# Nanobody mutations at the interface with Cmr5

The target is the bacterial CRISPR type III-B/RAMP module-associated protein Cmr5.

Target sequence: MISQNQKRAAYALEKVKAYLYSLKSEKDKKEFKSFVAGLPAMILQNGFGLTMAFLLSKQKDSEKTKQKVAFDQIKEWVVECSEITKNYFKDTNARSNDKDFLLHINKLDQIQYRTIQQEALNLLEWIKRYAAAFVIDEGD

Starting nanobody, numbered sequentially along the chain: QVQLQESGGGLVQAGGSLRLSCAASGSISSKDLMGWYRQAPGKQREFVAISFFDFTLYAGSVKGRFTISRDNAKNTVYLQMNSLEPEDTAVYYCNVWIGDDSYWGQGTQVTVSA

Structure prediction before any mutation:
Amino acid sequence: MISQNQKRAAYALEKVKAYLYSLKSEKDKKEFKSFVAGLPAMILQNGFGLTMAFLLSKQKDSEKTKQKVAFDQIKEWVVECSEITKNYFKDTNARSNDKDFLLHINKLDQIQYRTIQQEALNLLEWIKRYAAAFVIDEGD
Amino acid sequence: QVQLQESGGGLVQAGGSLRLSCAASGSISSKDLMGWYRQAPGKQREFVAISFFDFTLYAGSVKGRFTISRDNAKNTVYLQMNSLEPEDTAVYYCNVWIGDDSYWGQGTQVTVSA
């Protein structure tokens, strides 16, 4: 049986690798790396719910932004993948509707909210580590 | 650096109304995430309302009674609070996100007497 932390690591590796491969610009790769490195602090300062609302608010019609990519990775993990948190959403439209996801976060009790926030932080440590591993900032 | 200044708090009887204002020192747009939070004595800060574009979300305890809005020409965010209850007593904080940065006001006291 693989641990939940091993599952987070595998998920983060797959998603970070896939996204970085899709980017044509080294600048865009470096922007993603820098952005996800700051996400844990953003959650600690502002809370999980407000941070997720912020990430969604940066969605553009023309292209998927790095904020929306991070939103999708975190949402998919906590709603569909994590054995710790996925049951919080079993009777909701959160999987298919981003705004319903945000609405349901605000209905969670204090224990559930702290749990989902910690689960997101645990995932982001792997996302941050893999972004740092795949995007090198050495003197070019 | 954006500064936020809340105003419009005060003492009001239960069932009354107040309108809170939050003036920003920099420009805000319809895309910028804005919100209101509150903190009662001895409690953690809690979500009240957020808005960006046409999306608005309220805490269950205030839905139907409170309305968040903005006037971008005045760089001001509002919270209209109707049918106030003693449980709404708290310091109310506004929050605005500009770029990737979050800004908080210093708070305004709302006290609802029975």
């Amino acid at each position: 049986m693989i641990s939940q932390n091993q599952k987070r690591a595998a998920y983060a590796l797959e998603k970070v690798k896939a996204y970085l491969y899709s980017l044509k610009s080294e600048k865009d790769k470096k922007e993603f790396k820098s952005f996800v490195a700051g996400l844990p602090a953003m959650i600690l300062q502002n809370g999980f719910g407000l941070t997720m609302a912020f990430l969604l608010s940066k969605q553009k019609d023309s292209e998927k932004t790095k904020q929306k990519v991070a939103f999708d990775q975190i949402k998919e993990w906590v709603v569909e993948c994590s054995e710790i948190t996925k049951n919080y959403f079993k009777d909701t439209n959160a999987r298919s509707n981003d705004k319903d996801f945000l609405l349901h976060i605000n209905k969670l009790d204090q224990i559930q909210y702290r749990t989902i926030q910690q689960e997101a932080l645990n995932l982001l440590e792997w996302i941050k580590r893999y972004a740092a591993a795949f995007v090198i900032d050495e003197g070019d | 650096q954006v500064q936020l200044q809340e105003s419009g708090g005060g003492l009001v009887q239960a069932g009354g109304s107040l309108r809170l204002s939050c003036a920003a020192s920099g420009s805000i747009s319809s895309k910028d995430l804005m919100g209101w939070y509150r903190q009662a004595p001895g409690k953690q800060r809690e979500f009240v309302a957020i808005s960006f574009f046409d999306f608005t979300l309220y805490a269950g305890s205030v839905k139907g009674r409170f309305t968040i809005s903005r006037d971008n020409a005045k760089n001001t965010v509002y919270l209209q609070m109707n049918s106030l209850e003693p449980e709404d007593t708290a310091v109310y904080y506004c929050n605005v996100w500009i770029g990737d940065d979050s800004y908080w006001g210093q708070g305004t006291q709302v006290t609802v007497s029975a």

All structures and outcomes below are computed predictions that have not been verified by measurement.

## Helix-facing positions in the three CDRs

The CDR2 mutation L57→W gives a far poorer predicted binder than the starting design, which serves as the baseline. The original leucine rests against target L102, L103 and N106, whereas the mutant cannot be placed reliably on the target. The indole ring is probably too bulky for this site.

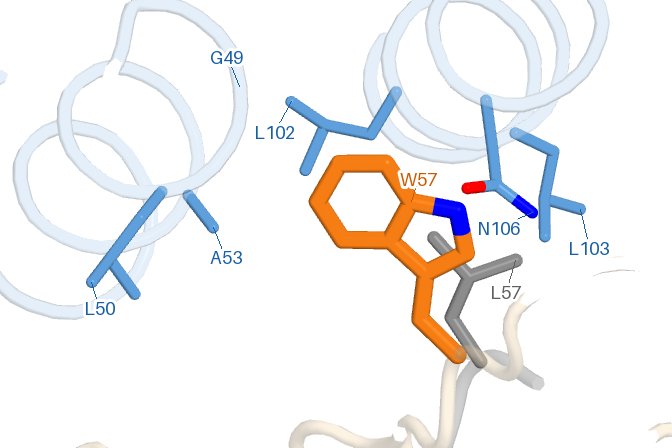
Binder L57→W near target L102, L103 and N106, with the old side chain in gray, the new one in orange and target residues in blue. Only one of the repeated predictions is pictured each time, with dashes for its possible hydrogen bonds; the text follows the consensus of the predictions, so the two can differ.

N95→F/W97→F, in CDR3, is predicted to be beneficial. Binder N95 only grazes target L50, while F95 lies against it, a sensible match of nonpolar surfaces. F97 keeps the tryptophan's contacts with target N46, L50 and F54 but no longer reaches M42. Neither mutation can be credited alone, and both are carried into the new baseline.

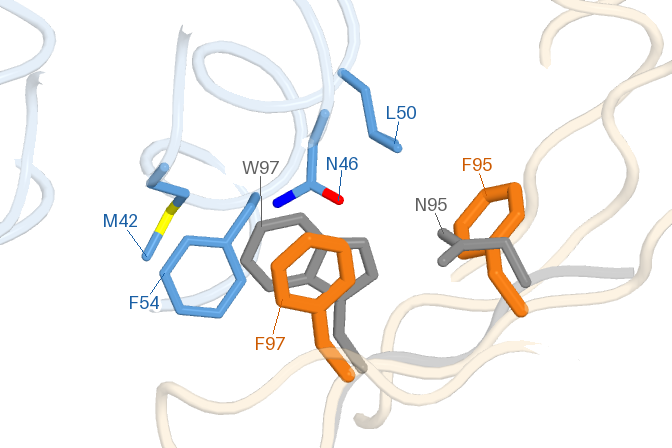
Binder N95→F/W97→F with target M42, N46, L50 and F54.

The calculation strongly disfavors K31→F in CDR1. Neither side chain makes a lasting contact with the target. Elsewhere, binder Q44, I50 and F53 pick up target Q110, A53 and S57, respectively, and binder F97 loses target N46. These shifts do not clearly explain so large a penalty.

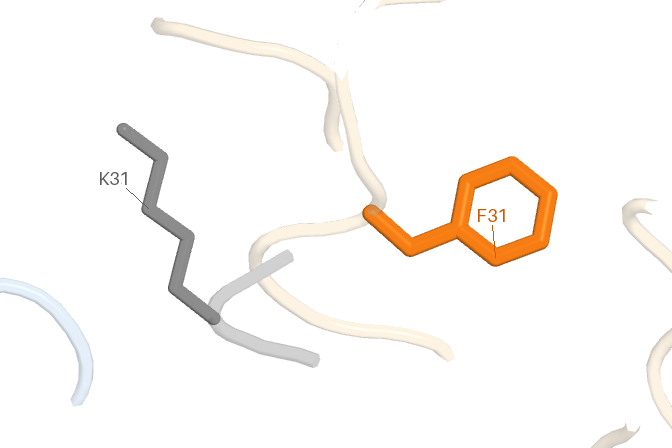
Binder K31→F, with the old binder laid onto the new pose and no target residue close enough to draw.

S102→D in CDR3 is predicted to be highly deleterious. The serine brushes target Q45 and N46, but the aspartate finds no steady partner. Binder F97 loses target N46, binder D100 loses target F54, and the hydrogen bond from binder W104 to target N46 breaks. New contacts from binder I50 and F55 do not compensate. An unpaired charge may unsettle this stretch of CDR3.

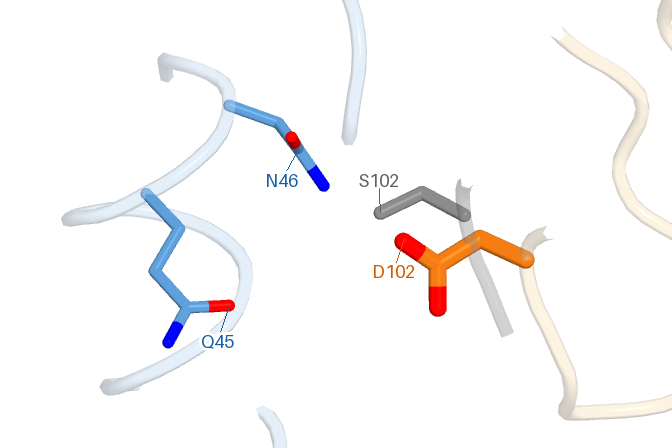
Binder S102→D beside target Q45 and N46.

Y58→F/F97→W is a poorer predicted binder than the baseline. In CDR2, Y58 makes a backbone hydrogen bond to target N106, while F58 merely skims target L103. The restored W97 adds target M42 and T51 to its contacts, yet the D100 contact with target F54 and the W104 hydrogen bond to target N46 disappear. The wider reach comes with losses, and either mutation could be responsible.

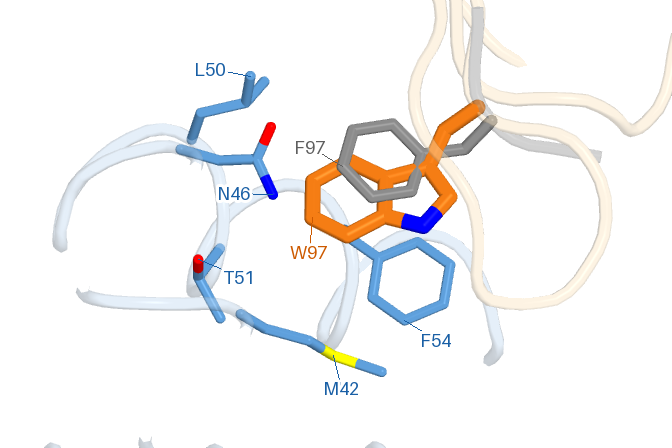
The F97→W mutation of the binder, with target M42, N46, L50, T51 and F54.

## CDR2 and CDR3 packing

F52→L in CDR2 is heavily disfavored by the calculation. The baseline phenylalanine lies against target S57, and with leucine no dependable binding arrangement emerges. Since both are hydrophobic, the site appears to need the reach or flat face of the ring.

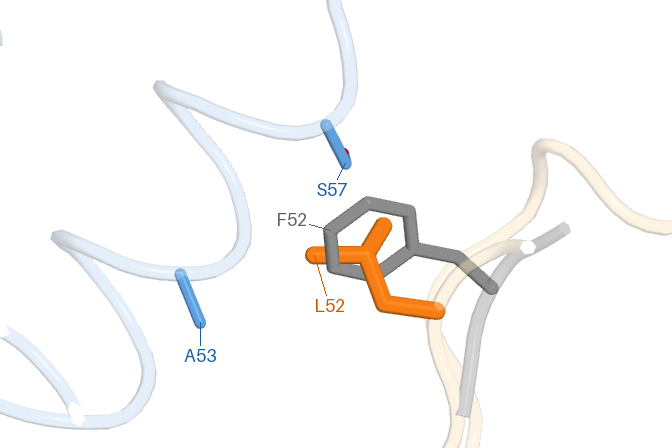
Binder F52→L near target A53 and S57.

With F97→G, the nanobody is a much poorer predicted binder. The CDR3 ring that meets target N46, L50 and F54 is removed entirely, and the position of the mutant on the target becomes uncertain. Glycine presumably leaves nonpolar surface uncovered and may also loosen the loop.

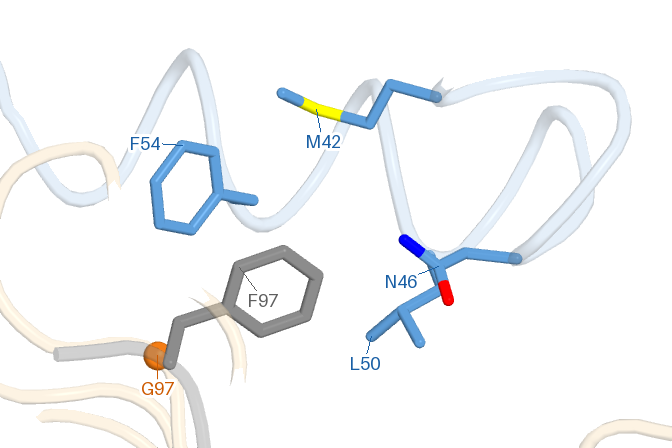
Binder F97→G with target M42, N46, L50 and F54.

S102→Y is predicted to be deleterious. The tyrosine makes fuller contact than the serine, lying along target M42, Q45 and N46, but binder D100 loses target F54. That loss also occurs with aspartate at 102, suggesting that a small, neutral residue here lets the rest of CDR3 sit properly.

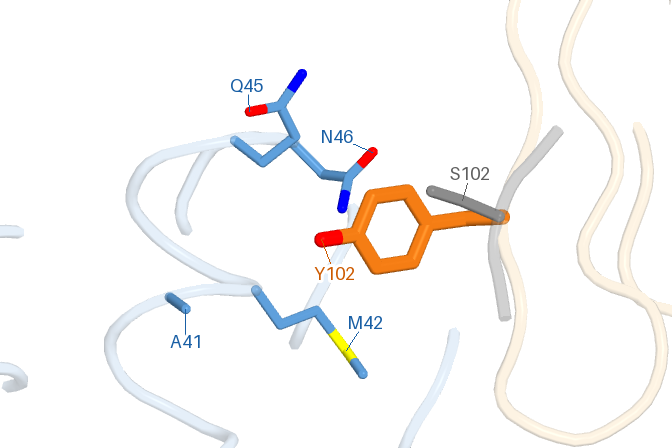
Binder S102→Y beside target A41, M42, Q45 and N46.

The calculation weighs heavily against L57→Y. In this baseline the CDR2 leucine touches target L102 and L103, and replacing it leaves no well-defined complex. Together with the tryptophan mutant, this suggests that large aromatic side chains do not fit here.

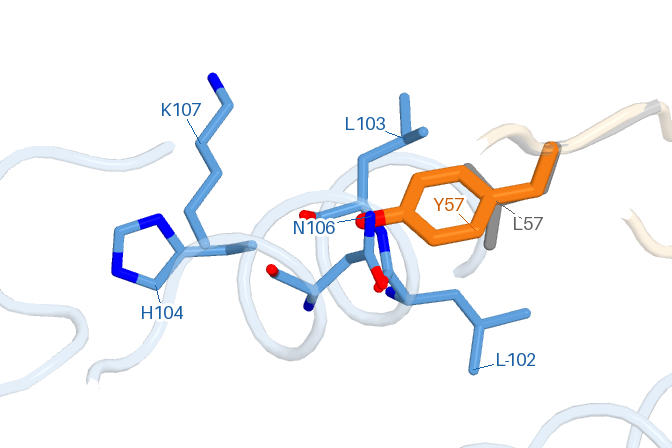
Binder L57→Y, laid onto the earlier design's pose, near target L102, L103, H104, N106 and K107.

## The surface around target F54

F97→L/D100→F yields a far poorer predicted binder. In the baseline, both CDR3 residues contact target F54, with F97 also meeting target N46 and L50 and D100 hydrogen-bonding to target Q67. The mutant has no reliable placement. It gives up both a ring at 97 and a hydrogen-bond acceptor at 100, so the costs cannot be separated.

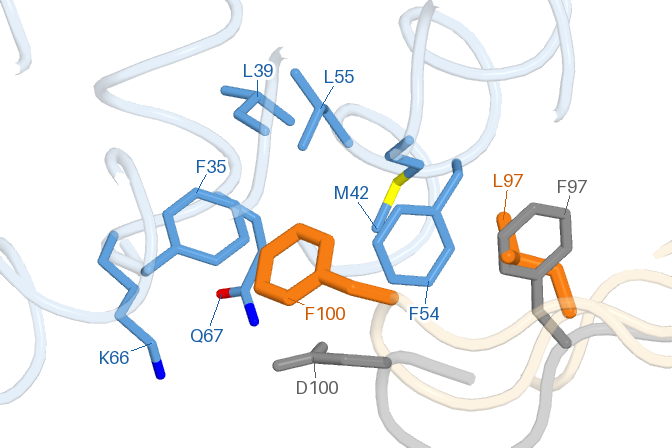
Binder F97→L/D100→F, laid onto the earlier design's pose, near target F35, M42, F54 and Q67.

F97→R is predicted to be severely deleterious. The contacts of F97 with target N46, L50 and F54 give way to an unresolved binding mode. Arginine is long enough for the site but would bring a charge onto a largely nonpolar patch. Every mutant lacking an aromatic residue at 97 fares badly, which suggests that the ring matters.

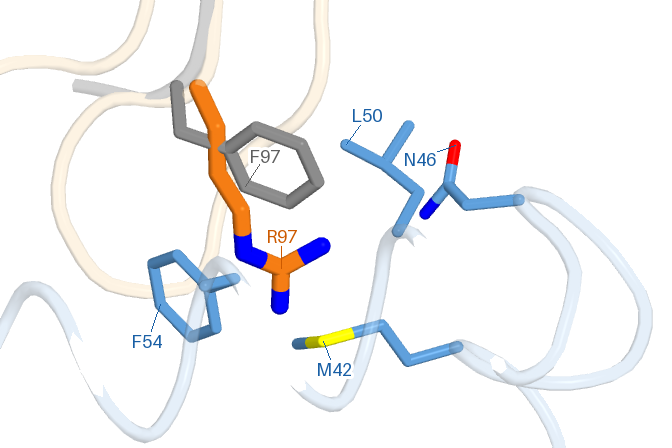
Binder F97→R, laid onto the earlier design's pose, with target M42, N46, L50 and F54.

D100→L is also strongly disfavored by the calculation. The aspartate sits against target F54 and hydrogen-bonds to target Q67, while the leucine mutant cannot be positioned with confidence. Leucine is similar in size but cannot accept that bond, and neither can the phenylalanine tried earlier. Polarity at 100 therefore seems important despite the aromatic neighbor.

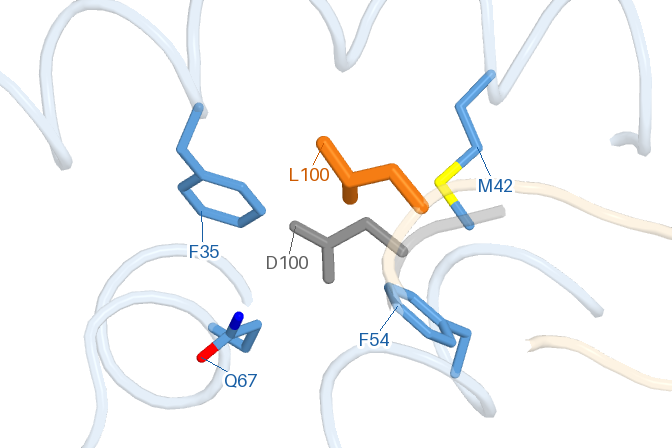
Binder D100→L near target F35, M42, F54 and Q67.

The double mutant L33→P/Y58→W is a much poorer predicted binder. In the baseline, L33 of CDR1 covers target L50, A53 and F54, and Y58 makes its backbone hydrogen bond to target N106. No convincing complex remains after the change. Proline could shorten the hydrophobic contact or distort the backbone, and tryptophan could disturb CDR2, but neither is tested alone.

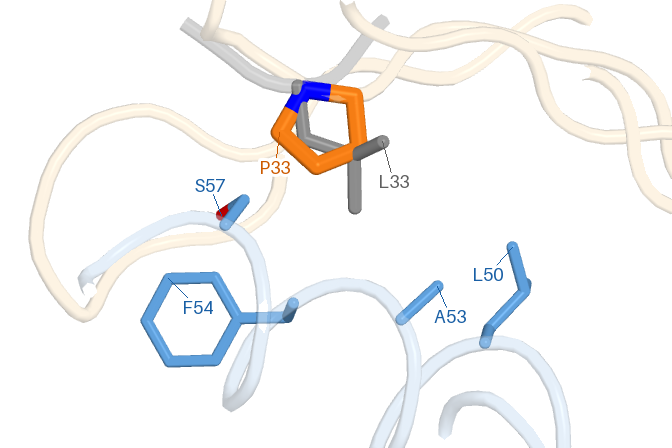
The L33→P mutation of the binder, with target L50, A53, F54 and S57.

## CDR2 and the CDR3 contact with target K58

A59→Y in CDR2 gives a better predicted binder. The alanine hardly reaches target N106, whereas the tyrosine rests against it. Nearby contacts rearrange: binder F47 moves from target N106 to L50, and binder F52 gains target A53 and L102. Binder Y37 loses target L50, and binder L57 loses target L102. The polar-tipped ring plausibly suits the asparagine and may help seat F52. Y59 joins the baseline.

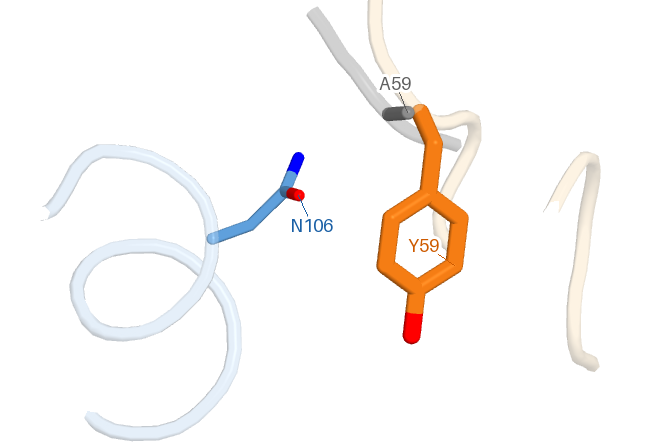
Binder A59→Y beside target N106.

G99→W in CDR3 is disfavored by the calculation. The glycine backbone hydrogen-bonds to target K58, and the tryptophan trades this for glancing contact with target F54 and K58. A large side chain probably hinders the close approach or loop shape that the bond requires.

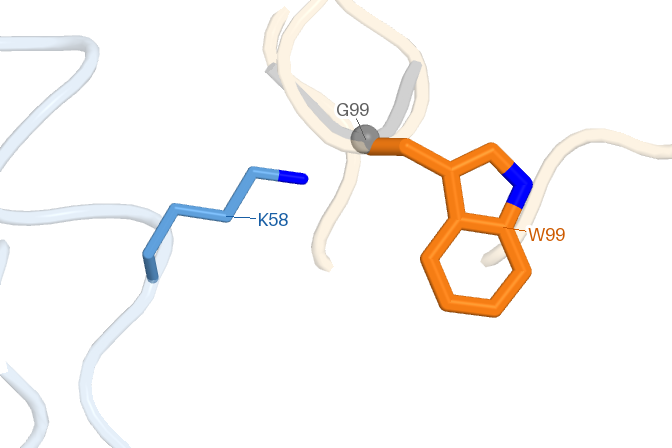
Binder G99→W beside target K58.

The CDR2 mutation I50→Y is predicted to be beneficial. The isoleucine makes only marginal contact with target L50 and A53, while the tyrosine settles against both. Binder D100 also gains contact with target F54. The longer, flat side chain likely fills space over the helix that isoleucine leaves open. Y50 is retained in the baseline.

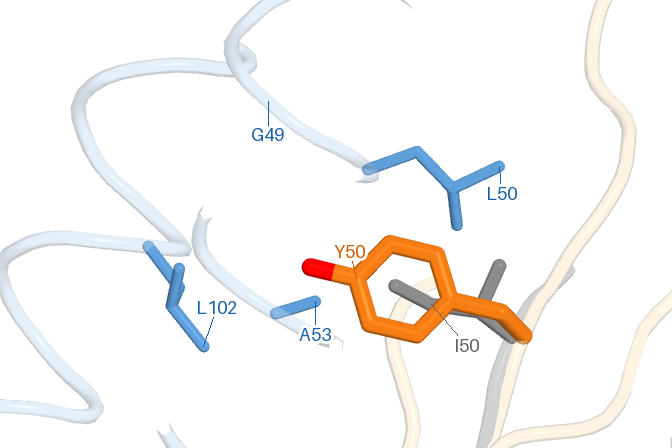
Binder I50→Y with target G49, L50, A53 and L102.

F52→I produces a far poorer predicted binder. In this baseline the CDR2 ring spans target A53, L56, S57 and L102, and with isoleucine the complex is no longer well determined. The result matches the leucine mutant and supports the inference that a branched aliphatic side chain cannot replace this ring.

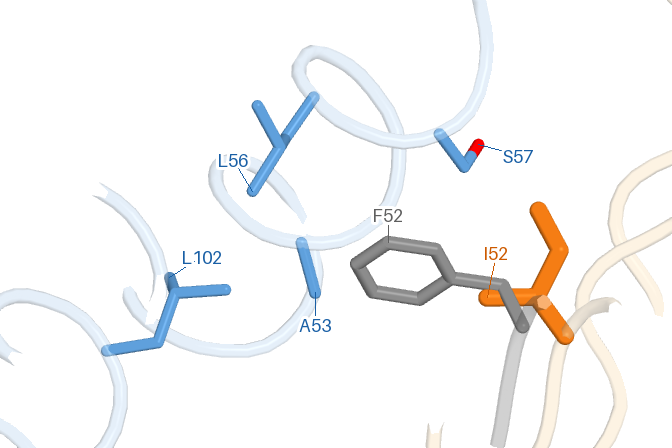
Binder F52→I with target A53, L56, S57 and L102.

L57→P is predicted to be roughly neutral. Proline keeps the leucine's contact with target L103 but not with N106. Binder F47 gains target N106, and binder F97 and S102 engage target N46. In exchange, binder F47 and Y50 lose target L50, and binder R45 loses its hydrogen bond to the backbone of target Q45. Position 57 seems to accept a compact nonpolar residue where it rejects large aromatics. The baseline keeps L57.

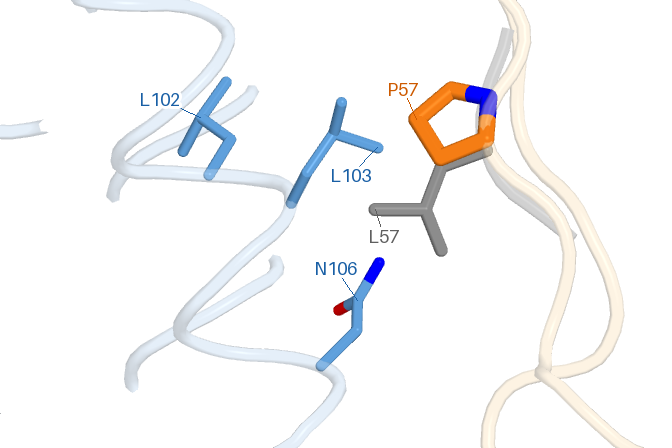
Binder L57→P near target L102, L103 and N106.

## The assembled interface

The best design carries I50→Y/A59→Y/N95→F/W97→F. It is a far better predicted binder than the starting nanobody, and its interface is modelled with confidence.

Final sequence: QVQLQESGGGLVQAGGSLRLSCAASGSISSKDLMGWYRQAPGKQREFVAYSFFDFTLYYGSVKGRFTISRDNAKNTVYLQMNSLEPEDTAVYYCFVFIGDDSYWGQGTQVTVSA

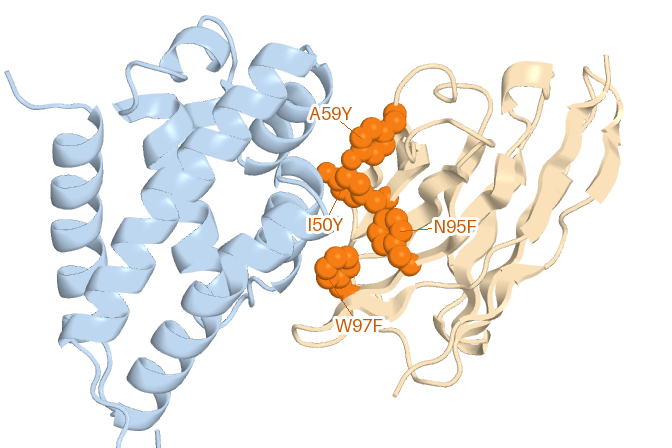
The final complex, with the target in pale blue, the binder in pale orange and side chains that differ from the start as orange spheres.

The predictions favor broad nonpolar coverage of the helical surface formed by target L50, A53 and F54. Binder L33, F47, Y50, F95 and F97 provide it, with an aromatic ring preferred at 97 and tyrosine preferred over isoleucine at 50. Binder F52 extends this coverage to target L56, S57 and L102, and also appears to need its ring. Along target K99, L102, L103 and N106, the favored arrangement has F55, a compact nonpolar residue at 57 and tyrosine at 59 of the binder.

Polar contacts surround this core. The calculation favors keeping binder D100 for its hydrogen bond to target Q67 and binder G99 for its backbone bond to target K58. The final model also has salt bridges from binder D32 to target K58 and binder D54 to target K99, and hydrogen bonds from binder R45 to the target Q45 backbone and the binder Y58 backbone to target N106. None of these is tested in isolation.

On the binder, the predictions argue against large aromatics at 57, 99 and 102, charge at 97 or 102, leucine or isoleucine at 52, glycine at 97, hydrophobic replacements for D100, and phenylalanine at 31. Added bulk is favored where it closes a loose contact with the target, as at 50 and 59, and disfavored where it costs an existing contact in CDR3.